# Tuning a minibinder against a colicin D immunity protein domain-containing protein

Target sequence, possibly one domain of the protein: MTQGQDQVLSPLTTPDEVDQFLKDYPLAAVFKAGTCHKTMQGFGVLETFLQRYELPVGFIRVVDWRPASNHVAELTGLTHHSPQFILFKDGQAQYEVNNWDITPEALGPVFEQQVPQRSGAAQVDAGDSVEPYRQLMQAYLAGQLSDWAFQDQYVTMFRDDASLRSQREFELLSRLFGDPDAYHGGLHQLGAPQDRGDLKARVQSVLDQLG

Starting 65-residue minibinder: PPESFRELSKEEQMRIIKDHAAYFERRFPGLFSGLSKYVAGAKTSEEQDKIIEDMADDIEDDLFR

Predicted structure:
Amino acid sequence: MTQGQDQVLSPLTTPDEVDQFLKDYPLAAVFKAGTCHKTMQGFGVLETFLQRYELPVGFIRVVDWRPASNHVAELTGLTHHSPQFILFKDGQAQYEVNNWDITPEALGPVFEQQVPQRSGAAQVDAGDSVEPYRQLMQAYLAGQLSDWAFQDQYVTMFRDDASLRSQREFELLSRLFGDPDAYHGGLHQLGAPQDRGDLKARVQSVLDQLG
Amino acid sequence: PPESFRELSKEEQMRIIKDHAAYFERRFPGLFSGLSKYVAGAKTSEEQDKIIEDMADDIEDDLFR
Repeated sequence: MTQGQDQVLSPLTTPDEVDQFLKDYPLAAVFKAGTCHKTMQGFGVLETFLQRYELPVGFIRVVDWRPASNHVAELTGLTHHSPQFILFKDGQAQYEVNNWDITPEALGPVFEQQVPQRSGAAQVDAGDSVEPYRQLMQAYLAGQLSDWAFQDQYVTMFRDDASLRSQREFELLSRLFGDPDAYHGGLHQLGAPQDRGDLKARVQSVLDQLG
Repeated sequence: PPESFRELSKEEQMRIIKDHAAYFERRFPGLFSGLSKYVAGAKTSEEQDKIIEDMADDIEDDLFR
């Protein structure tokens, strides 16, 4: 069982459920999910923000809830995409981002400007928000962690991270994950054997650039 | 030899769909819980045609790009 998330993802399986969701939550998002690599990566990005920001998310699996997906397109006048992230305020679409464009650079400003931070995130001493990553990378390079222990701890730290993050920091920290185009890519696949090269060299490079 | 998911026989298309759904459900259960059961429940030719239509673009992009 995965822990560390307090957000609830609401499945929106019918047009009526979409309407009710948008009435229940004056600030909310709808996320359209395809069964595809792009969706895994875009949702992984979204999850990192949901750990730090309080935003109800209704999700629509396009394959089995097509009427709900069509209803969102009809309501908003937006072209359908999967994945698609749409921010709603008082039932009106305010922001849309789609496909491979669902990135930290796209979501960061929107969340920072329009979405309240979670209470716990606001109370966290953020000192140096990359320092735990530095320490983990240094421990690994010093031989204190196996490849497997490092990978597991790094992915867990990244997914649980409530810190606000610049585009540069997010890109550096996410660089240790595999090729985003690989079938098993995304935030949970770190250092795939064929595509990762030397893990220690990659970790050293990221550590050097964190400054 | 087929260069596209859409060129495959229906039997092969459904086998790939079931494998694809199972993979995503295992990797991202919060988002895909119940998807394997949904695709396995498509028993008639018409139900299968609908699922094939609904998943074809995603499978083309992921497996045949």

The site centres on target residues Gly34 to Lys38, where the binder's helices 1 and 3 hydrogen-bond to exposed backbone. The binder loop after helix 1 covers the target's hydrophobic Phe43 and Phe59 and meets its strand at Arg61. Structures and outcomes here are computed rather than measured, with each binding change reflecting how a structure prediction model scores the interface. Replaced residues always belong to the binder, and their contact partners to the target.

## 1. p.Phe32Trp and p.Ser33Gly

In the loop, Phe32 rests against Gly34, Thr35 and Arg61, while Ser33 makes a backbone hydrogen bond to Arg61. The pair is predicted to be neutral and is not kept. Trp32 bonds to the Gly34 backbone and reaches Thr39 and Met40, and Gly33 preserves the Arg61 bond. Extra contacts need not bring a net gain.

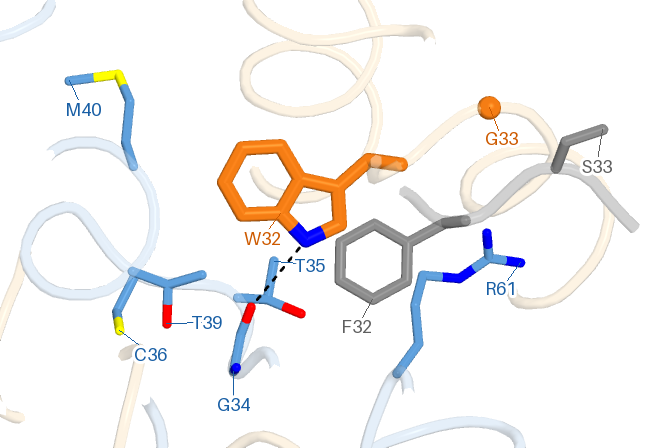
Replacements p.Phe32Trp and p.Ser33Gly near target Gly34, Met40 and Arg61, with old side chains gray, new ones orange and target residues blue. In every panel, a dashed line is a polar contact in that particular model; the text goes by what most predictions agree on, which may be fewer bonds.

## 2. p.Asp61Tyr and p.Asp62Leu

On helix 3, Asp61 forms a salt bridge with Lys38, and Asp62 touches Cys36 and bonds to the His37 backbone. Predicted affinity falls sharply, so the starting design stays. The variant cannot be placed reliably, but losing both carboxylates probably leaves this polar patch poorly matched.

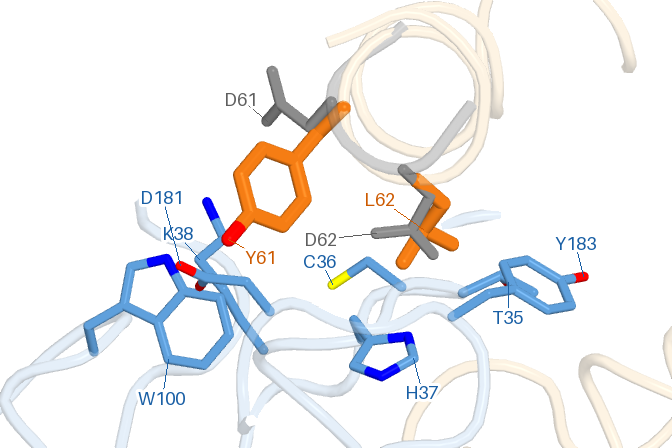
Replacements p.Asp61Tyr and p.Asp62Leu, overlaid on the earlier pose beside target Cys36, His37 and Lys38.

## 3. p.Ser33Ala and p.Leu63Gln

Ser33 holds Arg61 through its backbone, and Leu63 on helix 3 grazes Tyr183. This variant is inferior by the score and is dropped. Ala33 retains the backbone bond and Gln63 bonds to His188, but binder Asp61 loses its salt bridge to Lys38, which may outweigh the addition.

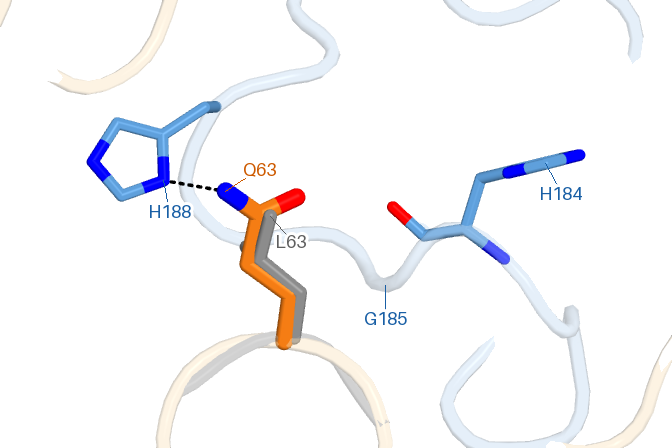
Replacement p.Leu63Gln near target His184, Gly185 and His188, with the old binder superposed.

## 4. p.Arg27Lys and p.Phe32Asn

Arg27 on helix 1 only brushes Met40, while Phe32 lies against Gly34, Thr35 and Arg61. Together the replacements are predicted to boost binding, and both enter the working design. The pose shifts: Lys27 meets Arg159 and pairs with Asp160, while Asn32 makes little contact. Binder Tyr23 and Phe28 now engage His37. The benefit may come from this reseating, though neither replacement can be credited alone.

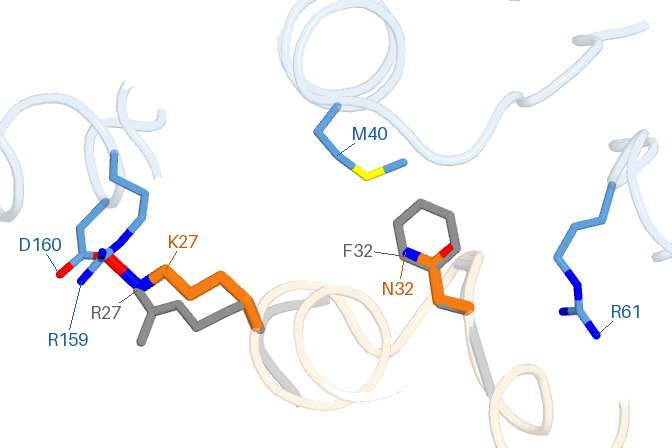
Replacements p.Arg27Lys and p.Phe32Asn among target Met40, Arg61, Arg159 and Asp160, with the old binder superposed.

## 5. p.Ser33Val and p.Asp58Asn

Ser33 bonds to Arg61, and Asp58 on helix 3 sits against Gly34 to Cys36, hydrogen-bonding to the Thr35 backbone. The variant is predicted to bind far more weakly and is discarded. No dependable pose emerges. An amide may accept the backbone bond less well than a carboxylate, or branched valine may strain the loop.

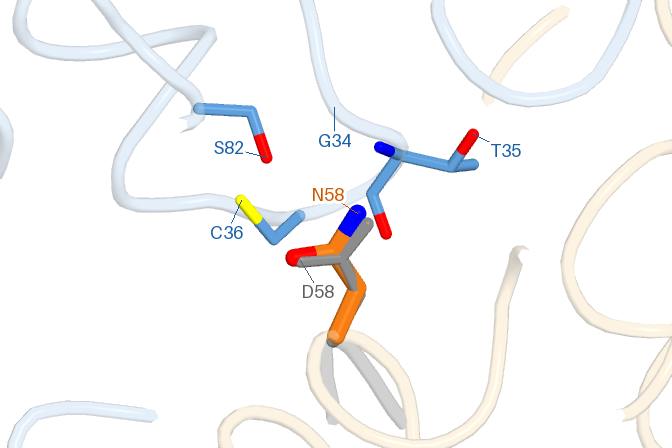
Replacement p.Asp58Asn, overlaid on the earlier pose beside target Gly34, Thr35 and Cys36.

## 6. p.Lys50Thr

Lys50 on helix 3 lies just within reach of Arg66. Predicted affinity is essentially unchanged, and lysine stays. Thr50 finds no stable partner, suggesting that this position contributes little.

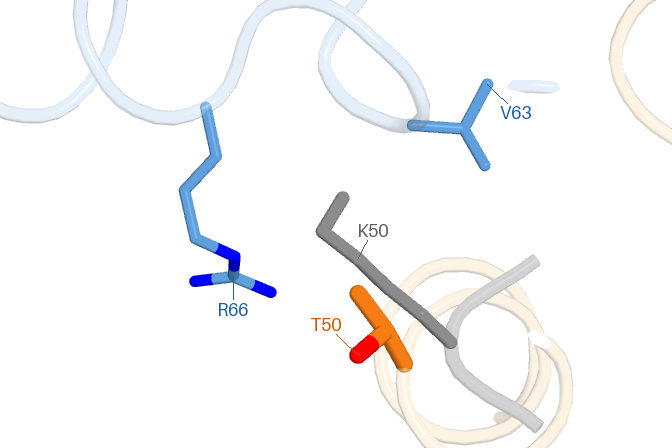
Replacement p.Lys50Thr near target Val63 and Arg66.

## 7. p.Ser33Asp and p.Tyr38Met

Ser33 bonds to Arg61, while Tyr38 on helix 2 covers Val63 and Asp64 and bonds to the Val63 backbone. The variant is equivalent by the score and is not adopted. In a shifted pose, Asp33 keeps the backbone bond and Met38 keeps the packing, so the tyrosine's hydrogen bond seems dispensable here.

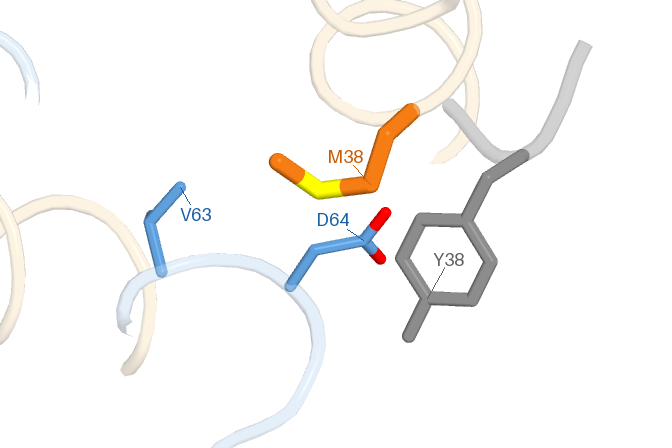
Replacement p.Tyr38Met beside target Val63 and Asp64.

## 8. p.Gly30Lys

Gly30 in the loop makes only glancing contact with Phe59. Predicted affinity rises, and Lys30 joins the working design. It lies along Leu9 and Phe43 and forms a salt bridge with Glu47. Lysine probably suits this spot because its hydrocarbon stem covers nonpolar surface while its amine reaches the neighbouring acid.

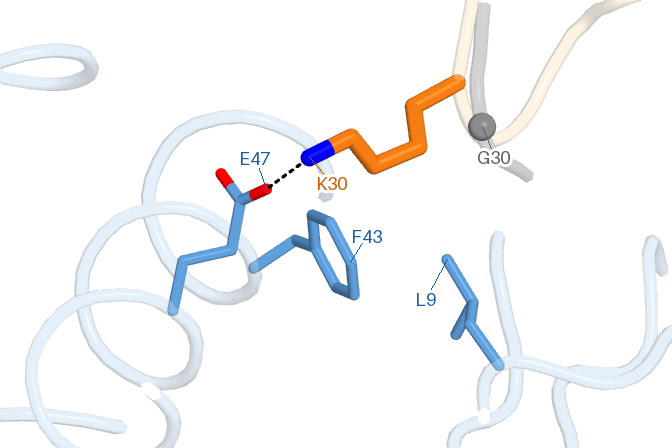
Replacement p.Gly30Lys with target Leu9, Phe43 and Glu47.

## 9. p.Ile51Leu and p.Asp61Gln

On helix 3, Ile51 has no consistent partner, and Asp61 by now scarcely reaches Lys38. The pair is predicted to be beneficial and is carried forward. The binder shifts, with Leu51 skimming Val63 and Gln61 resting against Lys38. A better fit of the helix is plausible, but these modest contacts do not clearly explain the gain.

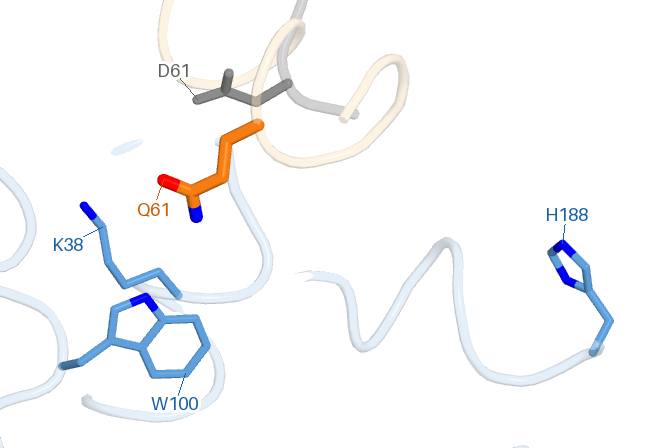
Replacement p.Asp61Gln near target Lys38, Trp100 and His188.

## 10. p.Leu35Ala

Leu35 on helix 2 leans on Arg61. Shortening it is predicted to diminish binding, so leucine remains. The pose moves, and Ala35 hardly reaches Arg61 or Asp64. Leucine's bulk likely supports the interface by covering the arginine's stem.

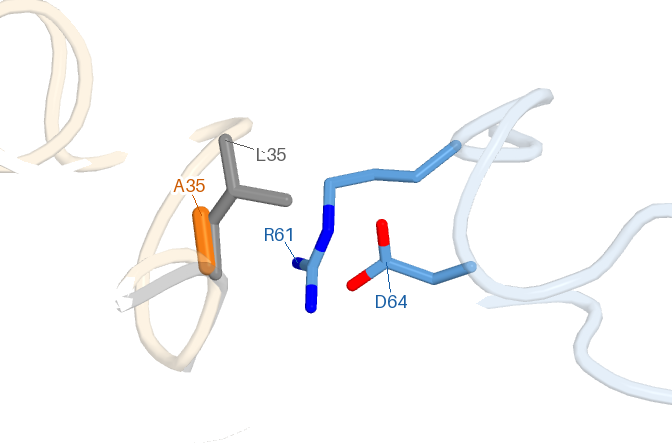
Replacement p.Leu35Ala near target Arg61 and Asp64, with the old binder superposed.

## 11. p.Phe28Trp

Phe28 in the loop contacts His37 and Met40. The replacement is predicted to be neutral, leaving the working design unchanged. Trp28 keeps both partners and adds Arg159, while binder Lys50 comes close to the like-charged Arg66. Either aromatic ring appears adequate.

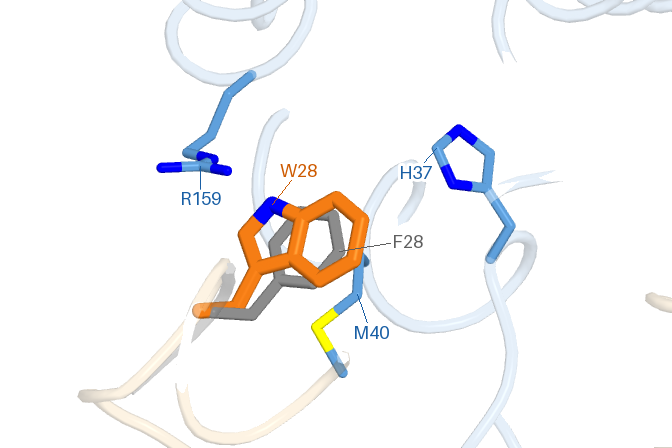
Replacement p.Phe28Trp with target His37, Met40 and Arg159, with the old binder superposed.

## 12. p.Phe24Gly and p.Asp58Leu

Phe24 on helix 1 spans Thr35, Cys36, His37 and Met40, and Asp58 bonds to the Thr35 backbone. The combination is predicted to be strongly deleterious and is rejected. There is no trustworthy pose to inspect, but glycine removes the ring and leucine's side chain cannot hydrogen-bond, so either could undermine the centre of the interface.

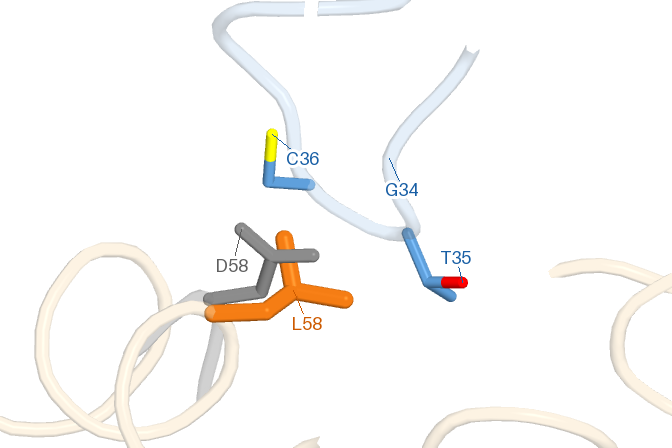
Replacement p.Asp58Leu, overlaid on the earlier pose near target Gly34, Thr35 and Cys36.

## 13. p.Phe24Met and p.Asp62Glu

Phe24 covers Thr35 to His37 and Met40, while Asp62 bonds to both the backbone and side chain of His37. By the score this variant is far inferior, and it is set aside. Glu62 preserves the aspartate's contacts, but Met24 loses His37. Binder His20 and Leu35 also lose their packing on Thr35 and Arg61, respectively. The missing ring may loosen the interface, although the longer acid could also disturb it.

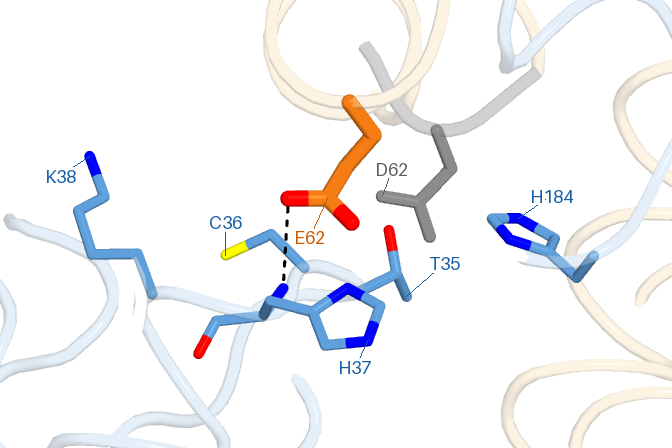
Replacement p.Asp62Glu beside target Cys36, His37 and Lys38.

## 14. p.Leu31Tyr and p.Tyr38Val

Leu31 in the loop nestles among Met40, Phe43 and Phe59, and Tyr38 covers Val63 and Asp64. Predicted affinity falls steeply, and neither replacement is kept. Tyr31 gives up Phe59 and bonds to Glu47, while Val38 nearly loses its partners. Binder Lys30 also leaves Leu9, and binder Leu35 leaves Arg61. Tyrosine may be too large and polar for the hydrophobic patch, and valine too short for its site.

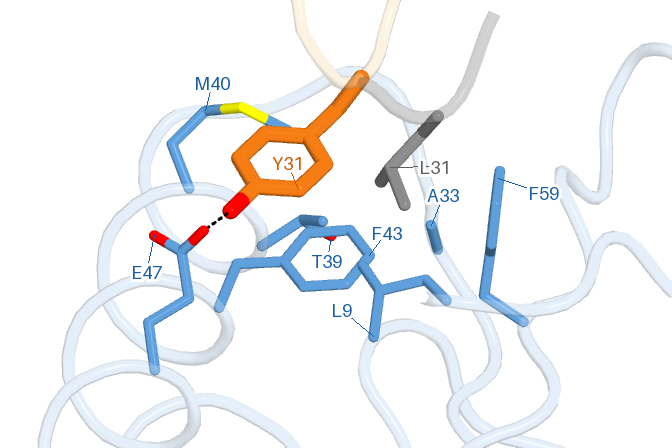
Replacement p.Leu31Tyr among target Met40, Phe43, Glu47 and Phe59.

## 15. p.Lys30Gly and p.Leu31Pro

Lys30 engages Leu9 and Glu47, and Leu31 contacts Met40, Phe43 and Phe59. The variant is predicted to bind much more weakly, so the working design stands. Gly30 has no lasting contact, and Pro31 loses Met40 while keeping the backbone bond to Arg61. Undoing the lysine's earlier gain probably explains part of the drop, and proline may add to it.

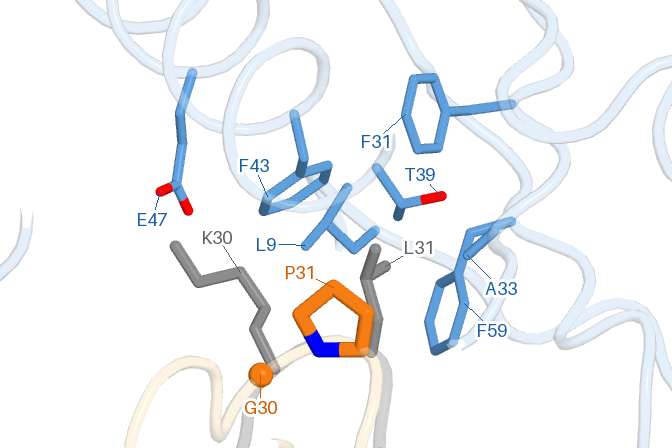
Replacements p.Lys30Gly and p.Leu31Pro near target Leu9, Phe43, Glu47 and Phe59.

## The final design and what the target wants

The best design carries p.Arg27Lys, p.Gly30Lys, p.Phe32Asn, p.Ile51Leu and p.Asp61Gln. It is far superior to the start by the score, and its interface is predicted with confidence.

Final sequence: PPESFRELSKEEQMRIIKDHAAYFERKFPKLNSGLSKYVAGAKTSEEQDKLIEDMADDIEQDLFR

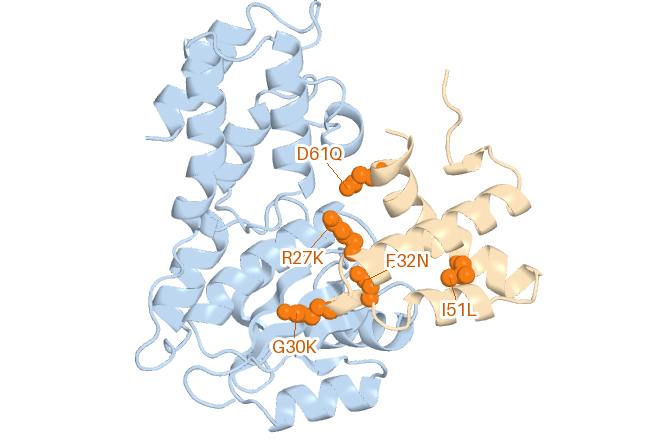
The final complex, with the target pale blue, the binder pale orange and side chains that differ from the start as orange spheres.

The predictions favor a binder that surrounds target Thr35 to His37 with aromatic rings and hydrogen bonds. Binder Tyr23, Phe24 and Phe28 supply the rings, while His20 and the short carboxylates of Asp58 and Asp62 engage the target backbone. Alongside, they favor leucine at binder position 31 for the hydrophobic patch, lysine at 30 to reach Glu47, and leucine at 35 against Arg61. The last two preferences rest on single replacements and are the best supported.

Binder position 38 appears to need a long side chain, and glutamine is accommodated at 61. Position 33 works through its backbone, and 32 need not be aromatic. The predictions argue against trimming binder positions 30 or 35, and against disturbing Phe24, Leu31, Asp58 or Asp62. Every variant altering one of these four fares far worse, even with conservative chemistry, though each carries a second replacement that may share the blame.